Designing a minibinder against PolC-type DNA polymerase III

The target was PolC-type DNA polymerase III, and the sequence used may represent a single domain of it.

Target sequence: MPHWLIIDLEATTDDGGWPVTEMEVIEIGASLVNRQGRELDHFQRFVRPLRRPLLTPFCRKLTHITQANIDMAAPITEVWPLFERWLGQHQPRLEGWASWGDYDRVQLELEWQRHGLASALGDTPHVNLKQRFAKARRLDKPLGLNGALQLAGMQFNGQQHRALEDARNTARLLPLILPV

Starting binder, 65 residues: MTKKEYIKKLKSLMEELEKNPDEDILKEFFDLLKDFFDKHPDEPDFDENIFNYFYDFYQDIKIYF

In silico complex, binder last:
Amino acid sequence: MPHWLIIDLEATTDDGGWPVTEMEVIEIGASLVNRQGRELDHFQRFVRPLRRPLLTPFCRKLTHITQANIDMAAPITEVWPLFERWLGQHQPRLEGWASWGDYDRVQLELEWQRHGLASALGDTPHVNLKQRFAKARRLDKPLGLNGALQLAGMQFNGQQHRALEDARNTARLLPLILPV
Amino acid sequence: MTKKEYIKKLKSLMEELEKNPDEDILKEFFDLLKDFFDKHPDEPDFDENIFNYFYDFYQDIKIYF
Repeated sequence: MPHWLIIDLEATTDDGGWPVTEMEVIEIGASLVNRQGRELDHFQRFVRPLRRPLLTPFCRKLTHITQANIDMAAPITEVWPLFERWLGQHQPRLEGWASWGDYDRVQLELEWQRHGLASALGDTPHVNLKQRFAKARRLDKPLGLNGALQLAGMQFNGQQHRALEDARNTARLLPLILPV
Repeated sequence: MTKKEYIKKLKSLMEELEKNPDEDILKEFFDLLKDFFDKHPDEPDFDENIFNYFYDFYQDIKIYF
């Protein structure tokens, strides 16, 4: 059975917005699923940002991530090898990995480059599910995750802007985007 | 500002960004969106769906700056 890895990230941000190069990942959420979006396993970790370790009030309020969550977390240089080991333990037949939009891919590629991190995902095809959903539904403009769920007759399960919750909700749309 | 005024201004900035990407306009868009979020969380006029609509656009476009 082919597997898909759905990834969502949360990252630091500040007043006025930061370019992606100034942001740091603070949560990784991944759901390993079949094409029907049935979860086979998951990964969730907080990540301690190094350059700007104090979360802004906006970031805390948006993500519901506390300062304590990230103060107790390991940095990306320790968390990412744990992620790769976790993924490798499943020896998955990954058909691809995916996210809702391109942001998560761009942020991960920057983290890999910035920290000299190895990743099996670098050689795994990435799919932008936001664009694929828009194409499948013949939408004039892509929809955010919550809008896409509503269009599909679904409601968001759990708390928005938390990495694993967002990844799991993204996975629920997979059978509408990737035919079997 | 009222919810209607936020929506009108955010839509105008979004349309401008779609036609002519500009860092100063992007900053103005984000600051207005954050102001909407900060001043109206959990208030009767705050609409998380409206915030997420514009925030999703911001997340898409920021990777090009």

The site on the target included a helical patch formed by Pro57, Phe58, Lys61 and Leu62, a loop containing Gly16, Gly17 and Trp18, and another helical surface at Tyr103 and Val106. Lys130, Lys141, Gln160 and His161 offered polar partners.

All structures and binding effects described here were computed rather than measured. Each step made one swap in the current lead, the best binder so far, and was judged against it.

1. The swap N49H, in the binder's third helix, replaced an asparagine that hydrogen-bonded to target Asn146. Predicted binding was essentially unchanged, and the starting design remained the lead. His49 only grazed target Asn146 and Gln150, suggesting that the original hydrogen bond contributed little.

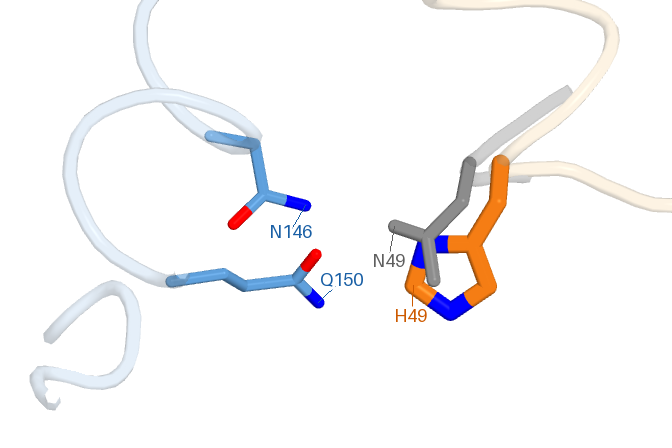
N49H is shown with the old side chain in gray, the new one in orange, and target Asn146 and Gln150 in blue. These views use one predicted model apiece and draw its polar contacts as dashes; the text goes by what most predictions agree on, which may be fewer bonds.

2. Binder Ile63, also in the third helix, rested against target Val20, Tyr103 and Val106, and I63Y made it aromatic. The variant ranked far worse. It could not be placed reliably on the target, so its contacts were unknown, but the ring may have been too bulky for this surface.

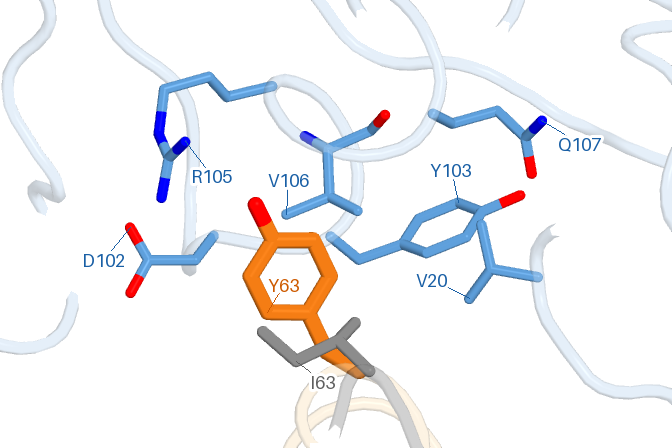
I63Y is laid onto the earlier design's pose, near target Val20, Tyr103 and Val106.

3. In the second helix, F37Y added a hydroxyl to a ring that lay against target Phe58, Lys61 and Leu62. A large predicted loss followed. No dependable model of the complex emerged; possibly the hydroxyl found neither room nor a hydrogen-bond partner on this largely nonpolar patch.

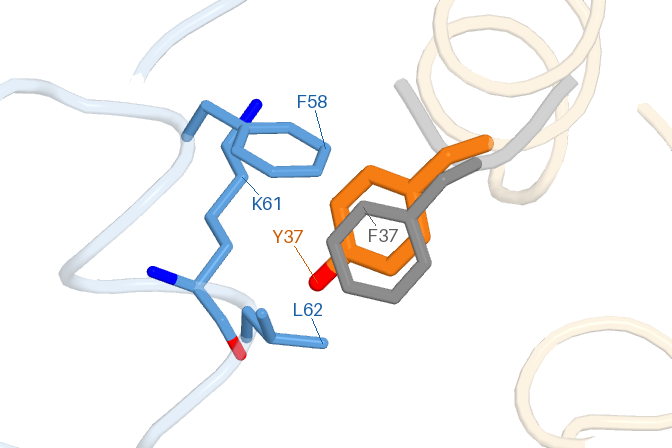
F37Y is shown beside target Phe58, Lys61 and Leu62.

4. N52Q lengthened by one carbon a third-helix side chain that hydrogen-bonded to target Gln160 and His161. The design ranked about the same, and the swap was not kept. Gln52 lay against both residues and retained the bond to His161, which probably let either amide serve.

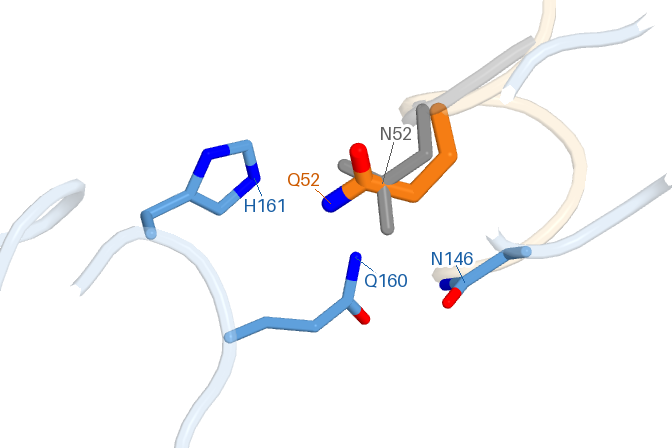
N52Q is shown with target Asn146, Gln160 and His161.

5. F37D put a short, acidic side chain in place of the binder ring that contacted target Phe58, Lys61 and Leu62. Predicted binding was greatly reduced. Asp37 made a salt bridge and a backbone hydrogen bond with target Lys61, but the binder shifted, and its Lys34 lost a salt bridge to target Asp15. Taken with F37Y, this suggested that the patch preferred a wholly nonpolar ring.

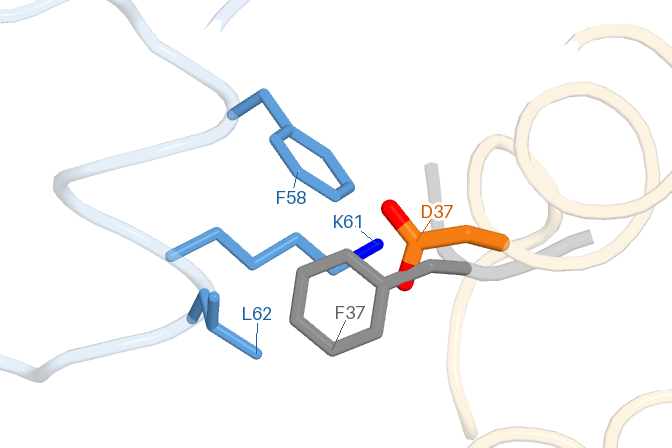
F37D is shown beside target Phe58, Lys61 and Leu62.

6. Binder Phe30, in the second helix, lay along the target loop from Asp14 to Gly17 and touched target Phe58; F30Y gave it a hydroxyl. The result was a large predicted loss. The variant's position on the target was uncertain, so crowding of the loop by the hydroxyl was only a conjecture.

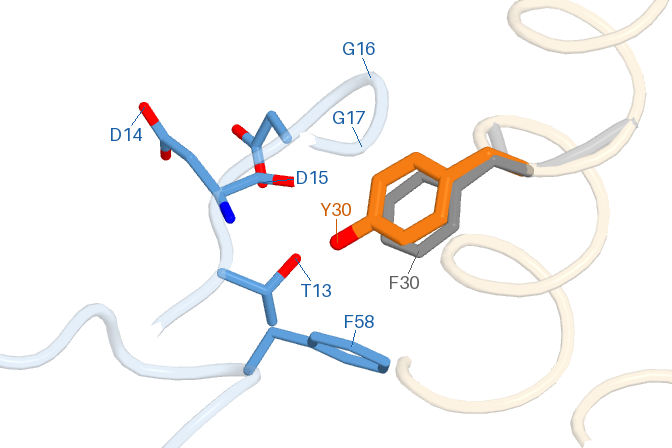
F30Y is laid onto the earlier design's pose, with target Thr13 through Gly17 and Phe58.

7. P41V replaced a proline, in the loop after the binder's second helix, that had no consistent contact with the target. Predicted binding was greatly improved, and this variant became the current lead. Val41 itself only brushed target Lys61, but binder Asp42 gained a salt bridge to that lysine and binder Leu26 met target Trp18. Some contacts with target Asp15, Gly16 and Gly17 disappeared. Because proline restricts the backbone, its removal may have let the loop and neighboring helix settle more favorably.

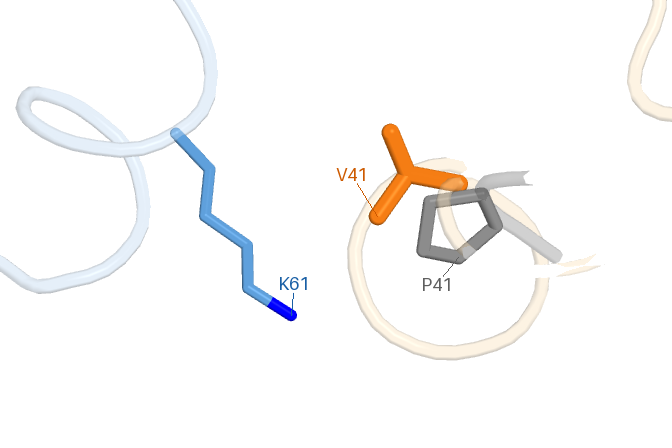
P41V is shown with target Lys61.

8. Y55F removed the hydroxyl from a third-helix tyrosine that sat against target Phe58, Leu62 and His161. Predicted binding held about level, and the lead kept its tyrosine. Phe55 still contacted target Leu62 and His161, so the hydroxyl appeared dispensable.

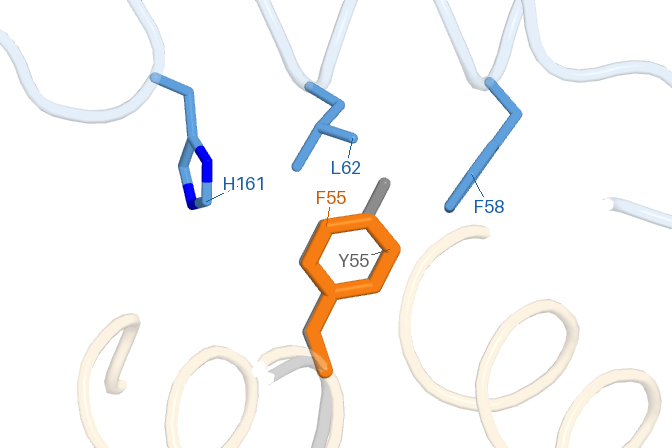
Y55F is shown among target Phe58, Leu62 and His161.

9. One helical turn earlier, F51V shrank a binder side chain that contacted target Phe58 and Leu62. This design was expected to be a much weaker binder. Val51 made no lasting contact with the target, and new interactions elsewhere, including a hydrogen bond from binder Asn49 to target Gln160, did not compensate. Valine, though hydrophobic, was probably too short to reach the patch.

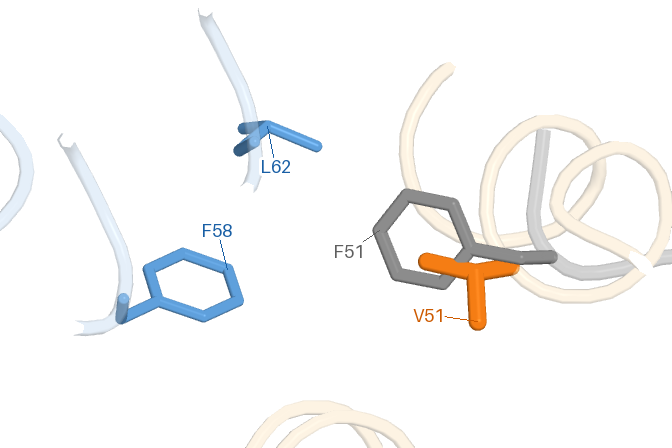
F51V is shown beside target Phe58 and Leu62.

10. F30L put leucine in place of the binder ring that, in the current lead, touched target Gly16 and Phe58. It ranked worse. Leu30 only skimmed target Gly16 and Gly17 and no longer met Phe58. With tyrosine also disfavored, the position seemed to need a flat ring without a polar tip.

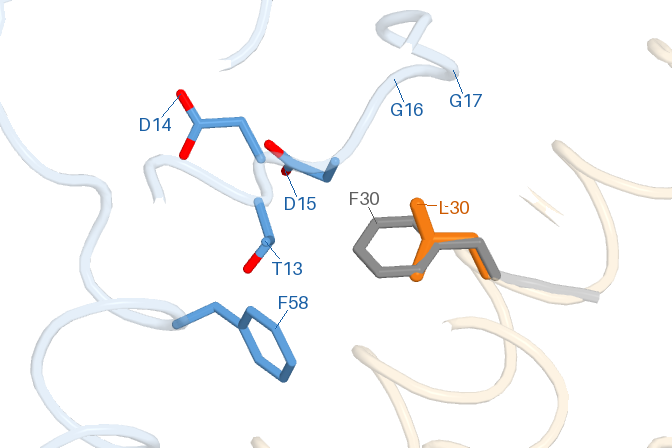
F30L is shown with target Thr13 through Gly17 and Phe58.

11. Y55T exchanged the binder tyrosine lying against target Phe58, Leu62 and His161 for a small, polar residue. Predicted binding was sharply reduced. Thr55 had no persistent partner on the target, and binder Phe51 lost its contact with target Phe58. Since phenylalanine had been tolerated, the ring was probably what mattered here.

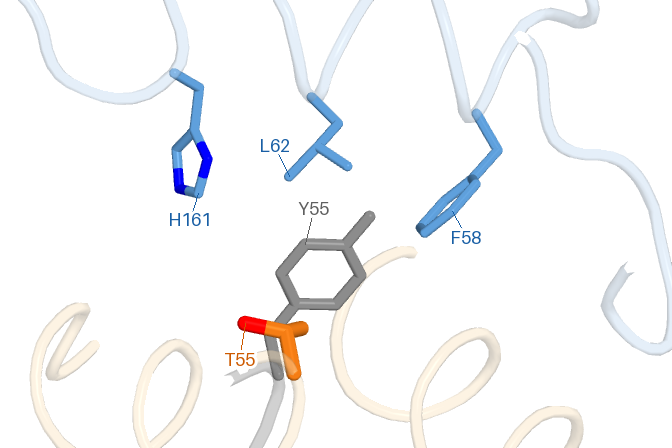
Y55T is shown among target Phe58, Leu62 and His161.

12. Binder Asp38, in the second helix, made only glancing contact with target Phe58, and D38M turned it into methionine. The swap brought a predicted gain and joined P41V in the current lead. Met38 nestled against target Pro57, Phe58 and Lys61. Its flexible, nonpolar chain likely covered this patch better than a short carboxylate, which is costly to remove from water.

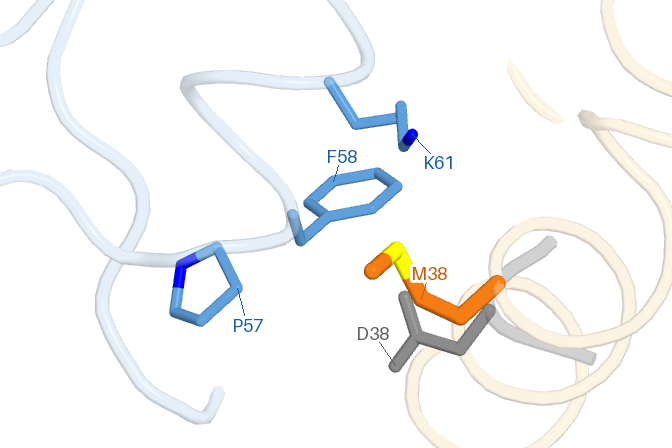
D38M is shown with target Pro57, Phe58 and Lys61.

13. V41D introduced a negative charge in the binder loop, where valine now rested on target Lys61. Predicted binding was reduced. Asp41 kept that contact and added a salt bridge, while binder Met38 gained a backbone hydrogen bond to the same lysine, so the contacts did not explain the loss. Repulsion from the adjacent binder Asp42 was one possibility.

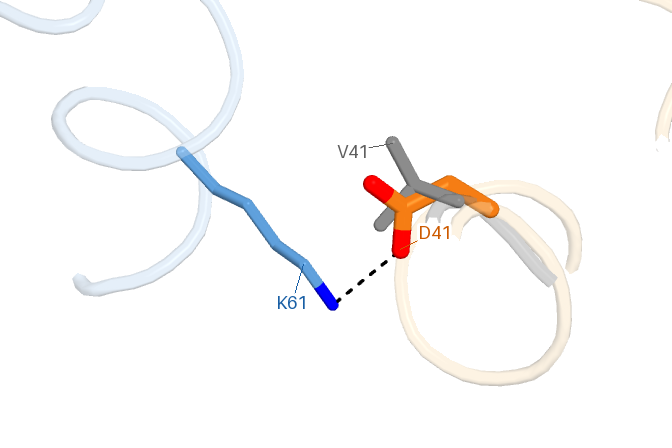
V41D is shown with target Lys61.

14. I63W placed tryptophan where the binder's isoleucine contacted target Tyr103 and Val106. The predicted loss was large. Trp63 retained only the Val106 contact, and binder Leu26 and Lys27 both lost touch with target Trp18. As with I63Y, a large ring seemed to fit poorly, perhaps disturbing how the rest of the binder sat.

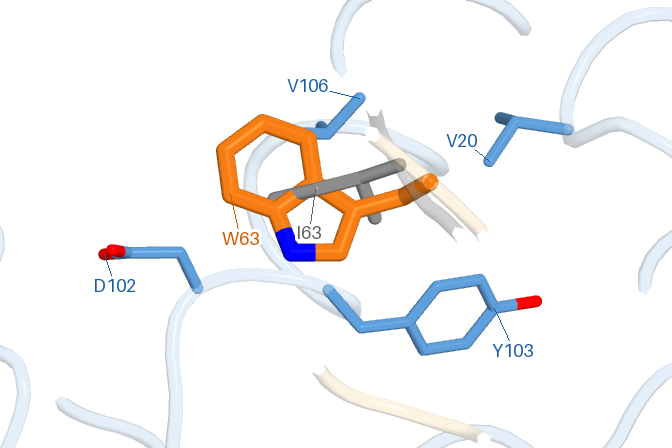
I63W is shown near target Val20, Asp102, Tyr103 and Val106.

15. D56P replaced a third-helix aspartate that formed a salt bridge with target Lys130 and a hydrogen bond to the backbone of target Gly144. The variant ranked far worse. Pro56 touched Gly144 and made a backbone hydrogen bond to Lys130, but the salt bridge was gone, as were some contacts elsewhere with target Trp18 and His161. Both the missing charge and proline's tendency to distort helices may have contributed.

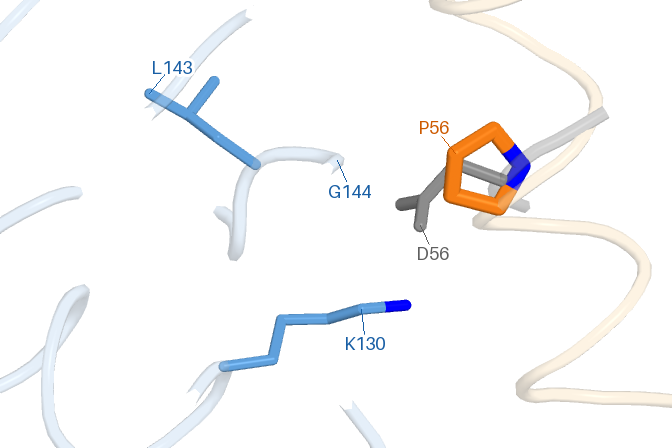
D56P is shown beside target Lys130, Leu143 and Gly144.

The best design overall carried P41V and D38M. It ranked far better than the start, and its interface was predicted with confidence.

Final binder: MTKKEYIKKLKSLMEELEKNPDEDILKEFFDLLKDFFMKHVDEPDFDENIFNYFYDFYQDIKIYF

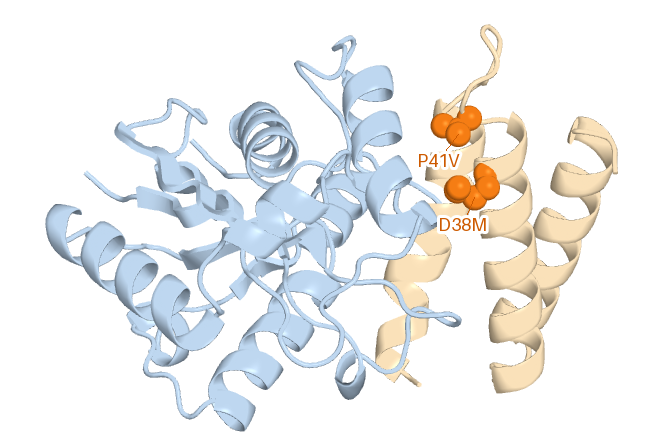
The whole final complex is shown with the target in pale blue, the binder in pale orange, and the side chains from D38M and P41V as orange spheres.

The predictions favored broad nonpolar coverage of the target around Phe58 and Leu62. On the binder, that meant phenylalanine at positions 30, 37 and 51, tyrosine or phenylalanine at 55, and methionine at 38. They also favored a compact isoleucine at 63 against target Tyr103 and Val106, aspartate at 56 facing target Lys130, and valine at 41 beside the binder's Asp42, which paired with target Lys61. Binder positions 49 and 52 each tolerated the polar alternative tried.

The changes they disfavored in the binder were hydroxyls on the rings at 30 and 37, smaller nonaromatic residues at 30, 37, 51 and 55, bulky aromatics at 63, and proline at 41 or 56. Trading a nonpolar contact for a salt bridge to target Lys61 gave a predicted loss at both positions where it was tried.